A protein surface that mixes oily and charged side chains poses a problem of bookkeeping. A binder gains by covering leucines and methionines, but each polar group it shields from water needs a new partner. The site considered here, on subunit IIA of a PTS lactose/cellobiose transporter from Bacillota, is such a surface: mostly helical, with nonpolar residues set among histidines, glutamines and carboxylates.

Target sequence: MEEIIFELIANGGTAKSLAYEAIHASEEGDFDKAESLLEEGHDYLLKAHKAQTKLITDEMNEKPVALSLLMVHAQDHLMTALEVNDLAKILIKQNRRLASLEIKIQQNQ

Starting binder, a 79-residue miniprotein: VDMEELIEEDIKIAKKLLEEIKELAEEEDDEEGRRRRRRLAFLLWAFLPTIRFFADNDEDVDDDLTEDAFREIREALAA

Modelled complex:
């Protein structure tokens, strides 16, 4: 049980941190780095998802597991990580559009 | 691992969880039964956004696969 909670918090937190780093890289124009960071974050989200799936299947197939505040907190970490990663993709796309517009402005000057 | 197979397995698990919730609702309505139904409902509500995230972010996964399943589950939980 504690291992599942740790995997949710740690992997979710890592994916969230990588998404913020990806946004920052895209603001500096390094879109290859931004995409690499998102891909790494996606792998951490998969690890957190597998822990979530195991929690569910254990509940269905084994003795009932007590719902704790720490377990709920771990799920919140995963939920916020999913949202940050979705928003990061949108922001990186917008940063690419801004970079393209900056090039067009320079060409018209 | 094939992401489409992962999503299909996740949907099967979500539907099994929904069926367990329905079976508990048909049994005796005591305090322990209500706690278990609420716990299973929390787990199902946390699971669906995760499944949707991976399905929406993989180009090979059919959007219709997840959308129909999610609508079915939401309607059952609202009943």
């Amino acid at each position: 049980m504690e291992e599942i909670i740790f995997e949710l918090i740690a992997n979710g937190g890592t994916a969230k941190s990588l998404a913020y780093e990806a946004i920052h890289a895209s603001e500096e124009g390094d879109f290859d780095k931004a995409e690499s960071l998102l891909e790494e974050g996606h792998d951490y989200l998969l690890k957190a998802h597998k822990a979530q799936t195991k929690l569910i299947t254990d509940e269905m197939n084994e003795k009932p597991v007590a719902l704790s505040l720490l377990m709920v907190h771990a799920q919140d970490h995963l939920m916020t990580a999913l949202e940050v990663n979705d928003l990061a993709k949108i922001l990186i796309k917008q940063n690419r559009r801004l970079a393209s517009l900056e090039i067009k402005i320079q060409q018209n000057q | 691992v094939d992401m489409e197979e992962l999503i299909e397995e996740d949907i099967k698990i979500a539907k099994k969880l929904l069926e367990e919730i329905k079976e508990l609702a048909e049994e005796e309505d005591d305090e322990e039964g209500r706690r278990r139904r609420r716990r299973l409902a929390f787990l199902l509500w946390a699971f669906l956004p995760t499944i949707r995230f991976f399905a929406d972010n993989d180009e090979d996964v059919d959007d219709d696969l997840t959308e129909d399943a999610f609508r079915e589950i939401r309607e059952a939980l609202a009943a």

All structures and outcomes below are computational predictions, judged at the interface, and none has been measured.

The binder presents two helices. The first runs past target Leu46, His49, Thr57 and Met60. The second begins with arginines near target Glu59 and continues with a largely nonpolar face. Each variant is made from the best design so far, called the parent, and compared with it. Replacements always refer to the binder.

L17I + F47W is computed to be unfavorable. In the parent, binder Leu17 rests on target Met60, while binder Phe47 lies against target His49, Gln52 and Ile56. Isoleucine moves a branch next to the backbone and tryptophan enlarges the ring, so either might disturb the fit. The variant cannot be placed on the target with confidence, which leaves its contacts unknown.

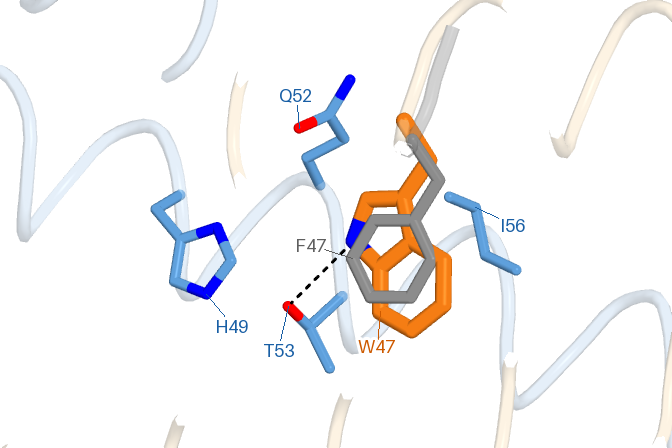
F47W beside target His49, Gln52, Thr53 and Ile56, with the old side chain gray, the new one orange and target residues blue. These views use one predicted model apiece and draw its polar contacts as dashes; a bond that most other predictions lack is treated as absent in the text.

D10E is predicted to be harmful. Binder Asp10, on the first helix, forms a hydrogen bond with target His49. Glutamate keeps the charge and adds just one methylene group, yet no reliable complex emerges. A hydrogen bond is sensitive to distance and angle, and the longer side chain may position its carboxylate less well.

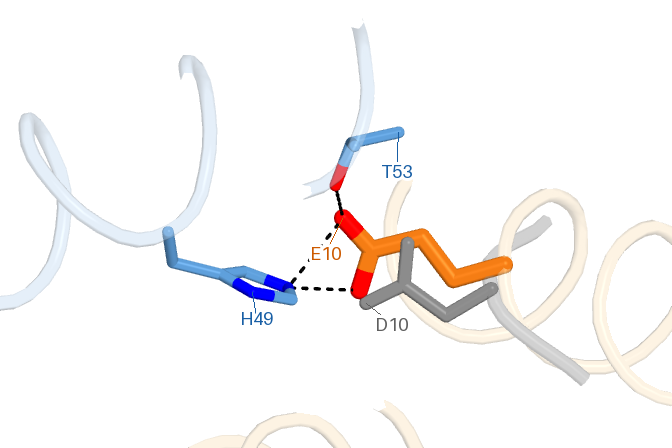
D10E near target His49 and Thr53.

The triple replacement D10N + I13T + F47N is computed to be unfavorable. It removes the charge from the partner of target His49, makes the residue against target Thr57 smaller and more polar, and trades the ring at binder position 47 for an amide. Lost nonpolar surface is a plausible cause, but the binding mode is uncertain and the three effects cannot be separated.

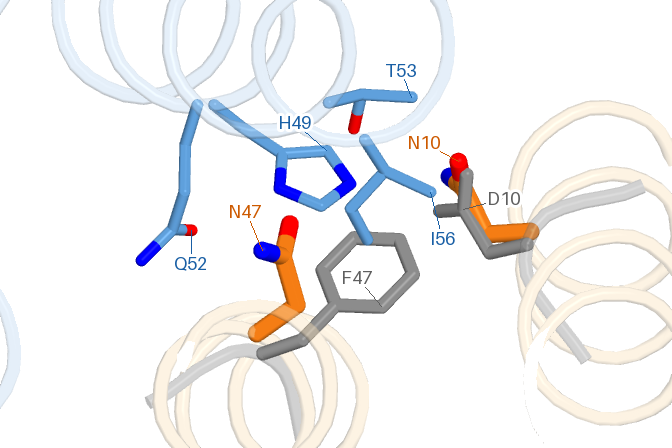
F47N and D10N with target His49, Gln52, Thr53 and Ile56.

F53L, on the second helix, is predicted to be harmful. Binder Phe53 reaches across two target helices, touching Leu45 on one and Leu82, Asn85 and Asp86 on the other. Leucine is also hydrophobic, but it is smaller and has no flat face, and the model no longer settles on a trustworthy arrangement. Oiliness alone seems insufficient here.

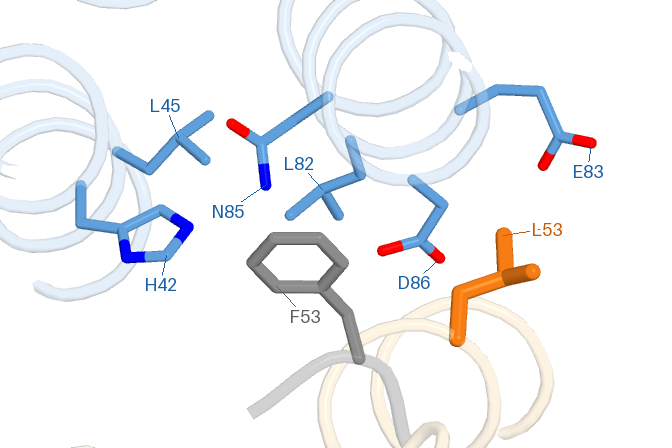
F53L among target Leu45, Leu82, Asn85 and Asp86.

At the same position, F53I is computed to be unfavorable, again without a dependable structure. Isoleucine has the volume of leucine but branches closer to the backbone. Two differently shaped aliphatic side chains have now fallen short, which suggests that spanning target Leu45 and Leu82 takes the breadth of a ring. The parent keeps Phe53.

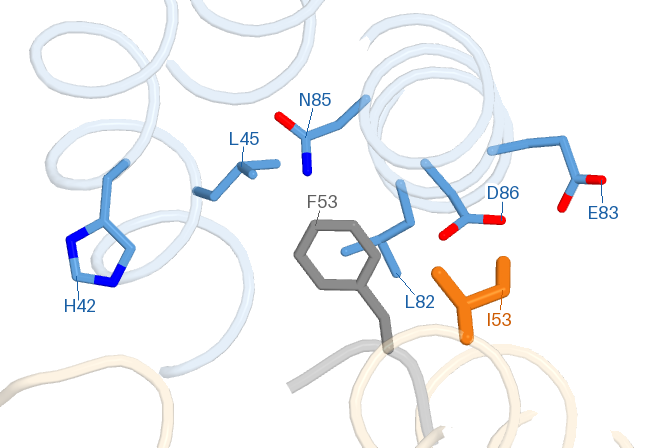
F53I among target Leu45, Leu82, Asn85 and Asp86.

L6A + R36S is predicted to be harmful. Binder Leu6 lies against target His49, and binder Arg36, early in the second helix, forms a salt bridge with target Glu59. Alanine offers less surface, and serine has neither the charge nor the reach of arginine. Either loss could matter, and the variant's placement is too doubtful to say which.

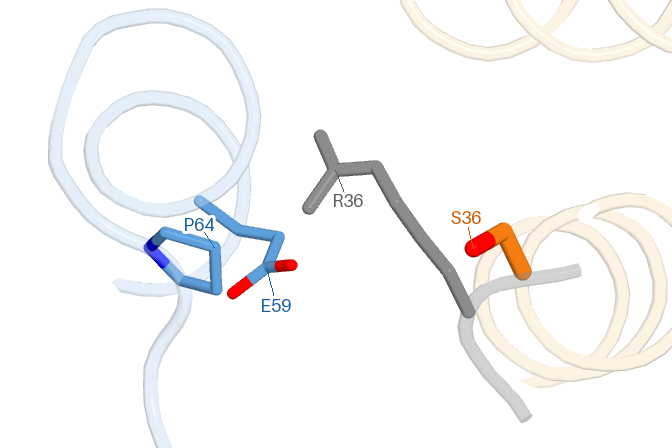
R36S near target Glu59 and Pro64, with the variant laid onto the parent's pose.

R39N + F42W is predicted to be harmless, though no improvement. Binder Arg39 pairs with target Glu59, hydrogen-bonds to the backbone of target Val65 and touches target Leu67. Asparagine retains only the Leu67 contact. Binder Phe42 merely grazes that leucine, and tryptophan finds no lasting partner. A new contact between binder Thr50 and target Leu82 may compensate, or the arginine's exposed interactions may be worth little because water competes for them. The parent stays.

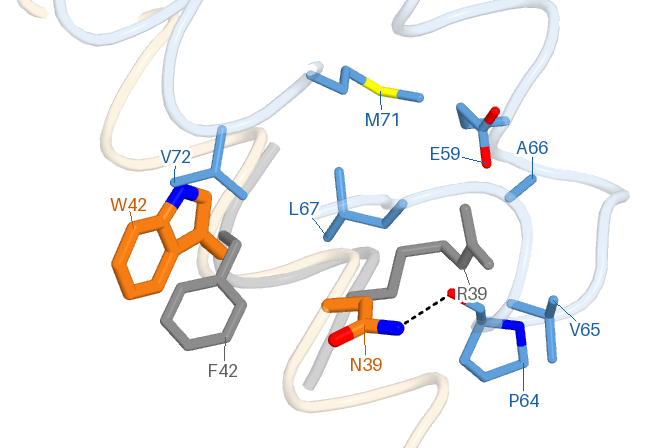
R39N and F42W near target Glu59, Val65 and Leu67.

L6R is computed to be neutral. The side chain leaves target His49 and lays its long stem on target Leu46, bringing its positive charge close to target Lys50. Elsewhere, binder Leu17, Ala46 and Phe47 gain packing, while binder Asn57 loses some against target Lys89. Gains and costs apparently cancel. Leucine is evidently not essential at position 6, but the replacement is not carried forward.

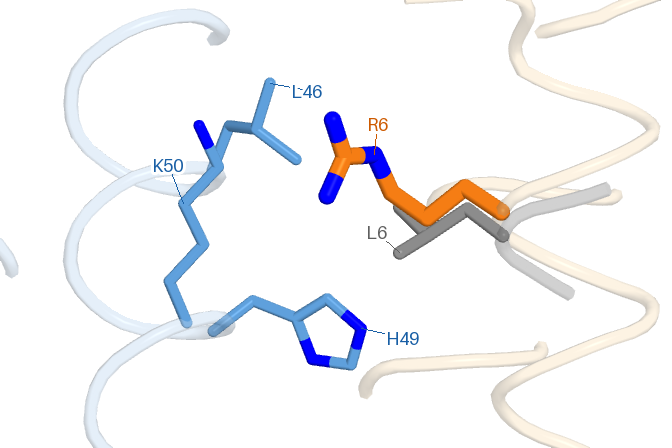
L6R beside target Leu46, His49 and Lys50.

The pair L17I + F47V is computed to be unfavorable and gives no credible docking. Valine would cover less of target His49, Gln52 and Ile56 than binder Phe47 does. It is tempting to conclude that both larger and smaller residues misfit here, but the tryptophan variant also carried L17I, and that shared change opposite target Met60 could explain both results.

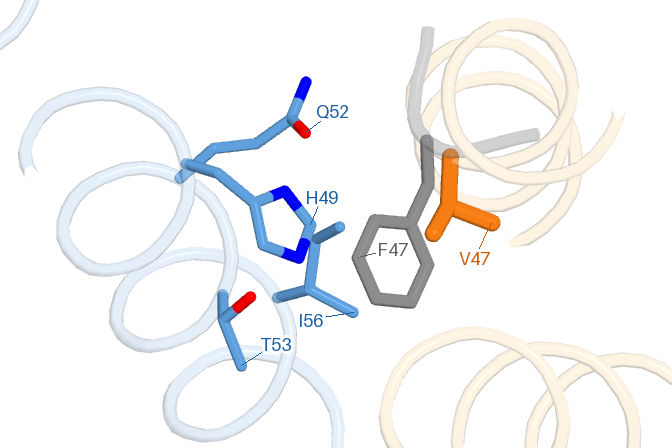
F47V beside target His49, Gln52, Thr53 and Ile56.

R36Y + F54Y is predicted to be harmful. Binder Phe54 sits among target His42, Leu45, Leu46 and His49, where tyrosine would add a hydroxyl that needs water or a hydrogen-bond partner. Tyrosine at binder position 36 cannot keep the salt bridge to target Glu59. Both are reasonable explanations, but no firm model of the complex is available to check them.

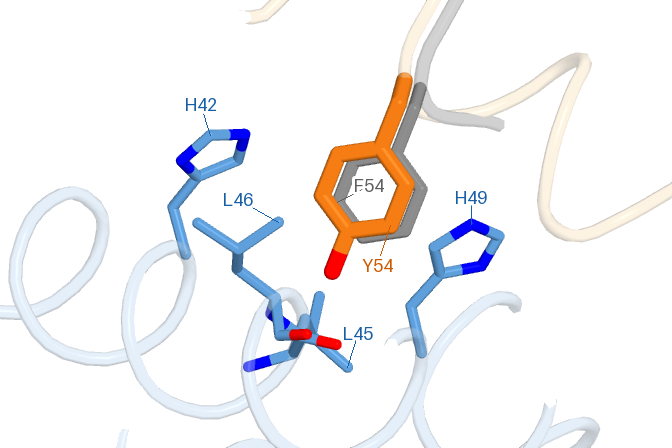
F54Y among target His42, Leu45, Leu46 and His49.

L6M + L43E + F47Y is computed to be unfavorable, and its position on the target is unresolved. Methionine at binder position 6 is a mild change, while tyrosine at 47 adds a hydroxyl near target Ile56. The chemical suspect is glutamate at 43, since binder Leu43 nestles against target Leu55, Ile56 and Glu59. A carboxylate there would face both nonpolar groups and a like charge, although its effect is not isolated.

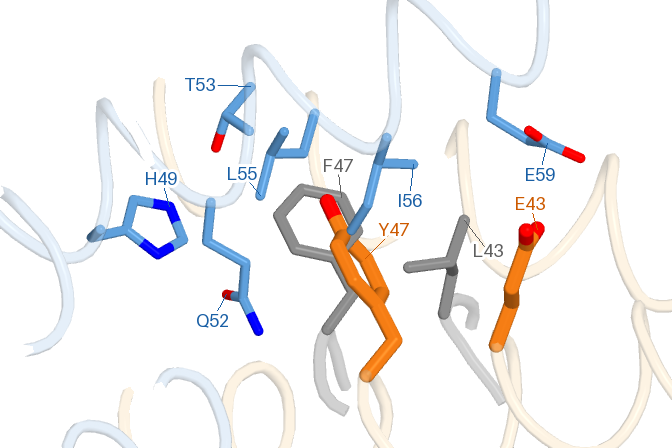
F47Y and L43E with target His49, Gln52, Leu55, Ile56 and Glu59.

L17I + R36Y + F54H is predicted to be harmful. Histidine keeps a ring at binder position 54, but a smaller, more polar one that may suit target Leu45 and Leu46 poorly. The accompanying replacements, opposite target Met60 and Glu59, have both appeared in unfavorable variants. With the complex again uncertain, the case for Phe54 remains circumstantial.

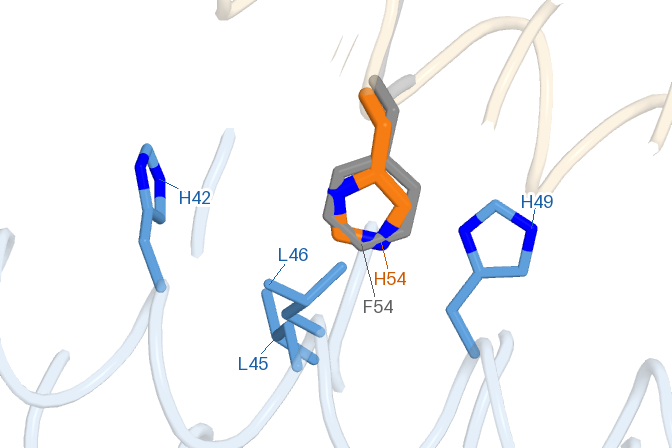
F54H among target His42, Leu45, Leu46 and His49.

F47R + N57A is computed to be unfavorable. Arginine brings a charge to the patch around target Ile56. Alanine, in the loop after the second helix, cannot make the side-chain hydrogen bond that asparagine can offer target Lys89. No convincing bound structure results, and the starting design remains the parent.

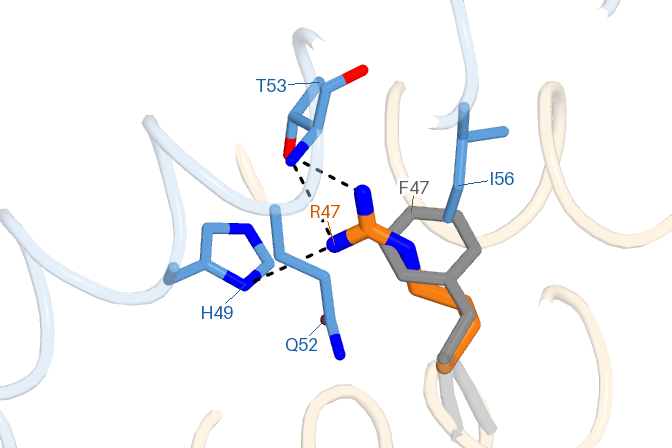
F47R beside target His49, Gln52, Thr53 and Ile56.

A46N + N57S is computed to be strongly favorable, and it becomes the parent. Binder Asn46, midway along the second helix, preserves alanine's backbone hydrogen bond to target Gln52 and extends to target Gln75. Binder Ser57 only brushes target His42 and Lys89, so the former hydrogen bond to that lysine appears dispensable. Binder Asp10 adds packing on target His49, binder Phe47 trades His49 for target Thr53, and binder Met3 leaves target Leu46. An amide plausibly suits a spot bordered by glutamines, but these modest shifts do not fully explain so large a gain, and the credit belongs to the pair.

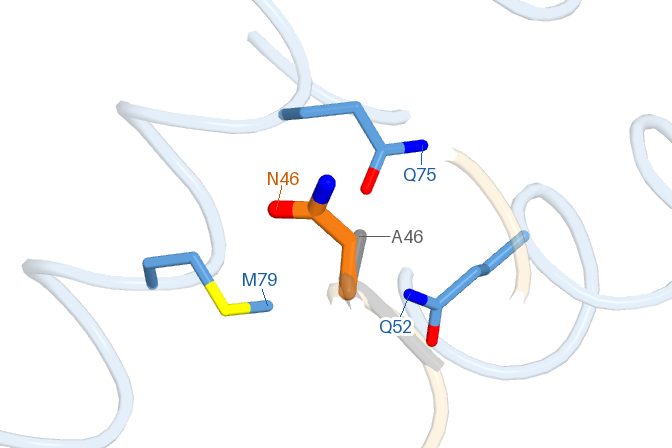
A46N near target Gln52, Gln75 and Met79.

K16R + F53A is predicted to be severely harmful. Binder Lys16 rests on target Met60 in the new parent, and arginine preserves its charge and long stem. Alanine, by contrast, removes the whole ring between target Leu45 and Leu82. The variant has no reliable model, but the leucine and isoleucine results make the loss of binder Phe53 the likelier cause.

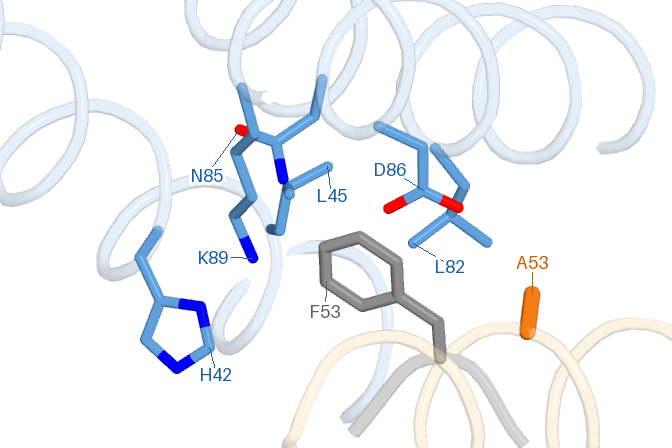
F53A among target Leu45, Leu82, Asn85, Asp86 and Lys89.

P49R is predicted to be helpful and is carried forward. Binder Pro49, in the second helix, touches only target Met79. Arginine keeps that contact, extends along target Leu82 and forms salt bridges with target Glu83 and Asp86. Its nonpolar stem and charged tip thus match an oily patch with an acidic rim, which probably accounts for the gain. Removing a proline may also steady the helix. Nearby, binder Asn46 gives up its bond to target Gln52 for one to target Gln75, and binder Leu43 shifts from target Ile56 toward Gln75.

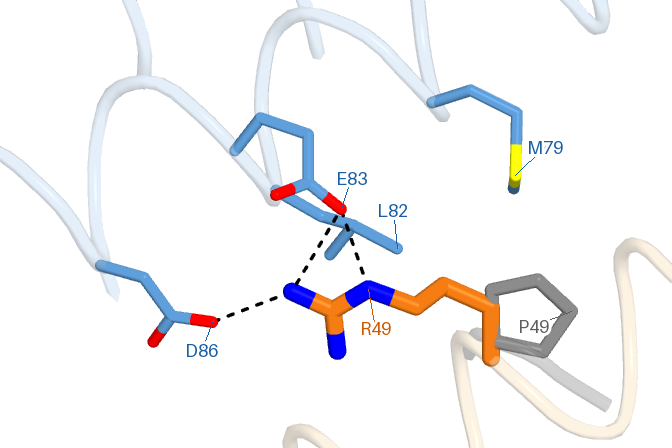
P49R with target Met79, Leu82, Glu83 and Asp86.

L40R is computed to be neutral, so the parent is unchanged. Binder Leu40 simply leans on target Glu59. Arginine does the same, hydrogen-bonds to that residue's backbone and forms salt bridges with target Glu59 and Glu62. Binder Arg36 also reaches Glu62, and binder Glu20 meets target Met60. However, binder Ile13 and Phe47 lose target Thr53, and binder Leu43 loses target Gln75. The lost packing may offset the new ion pairs.

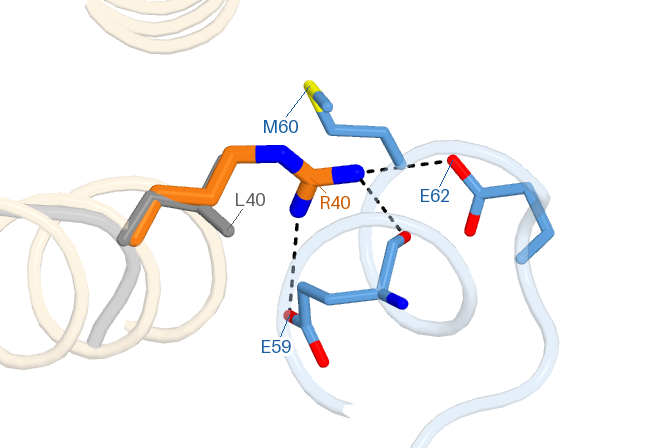
L40R near target Glu59, Met60 and Glu62.

E23A + L40R + V61I is computed to be favorable and replaces the parent. Binder Arg40 makes the same contacts with target Glu59 and Glu62 as it does alone. Neither position 23, in the first helix, nor position 61, in a loop, touches the target consistently before or after. Binder Met3 regains target Leu46, binder Phe47 is spared its loss of packing, and binder Ser57 drops a hydrogen bond to target His42. Since L40R alone is neutral, one or both companions must contribute, perhaps through the binder's own fold. The contacts do not reveal how.

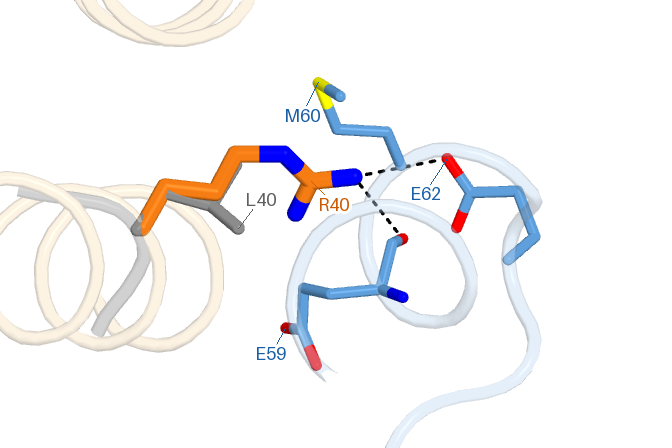
L40R, in the triple variant, near target Glu59, Met60 and Glu62.

This variant is the best design overall. It carries E23A + L40R + A46N + P49R + N57S + V61I, has a confidently modelled interface and is predicted to be far better than the start.

Final binder: VDMEELIEEDIKIAKKLLEEIKALAEEEDDEEGRRRRRRRAFLLWNFLRTIRFFADSDEDIDDDLTEDAFREIREALAA

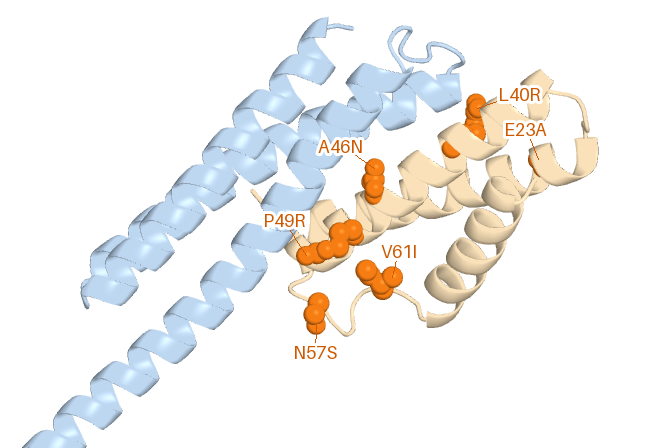
The final complex, with the target pale blue, the binder pale orange and side chains that differ from the start as orange spheres.

For this target, the predictions favor a nonpolar helical face with positive charges placed to meet the surrounding acids. Binder position 53 most clearly needs a broad ring, to span target Leu45 and Leu82. Phe47, Phe54 and Leu43 complete the face and are best retained, although they were changed only in combinations. The short carboxylate of binder Asp10 suits target His49, while binder Lys16, Leu17 and Glu20 cover target Met60.

Arginine is favored at binder position 49, where it meets target Met79, Leu82, Glu83 and Asp86. Binder Asn46, which ends up against Met79, is favored together with Ser57. Arginines at binder positions 36, 39 and 40 complement target Glu59 and Glu62, but Arg39 appears replaceable and Arg40 helps only alongside Ala23 and Ile61, so an extra salt bridge does not guarantee a gain. The predictions argue against shrinking Phe53 or lengthening Asp10 and, more tentatively, against putting polar or charged groups at positions 43, 47 and 54.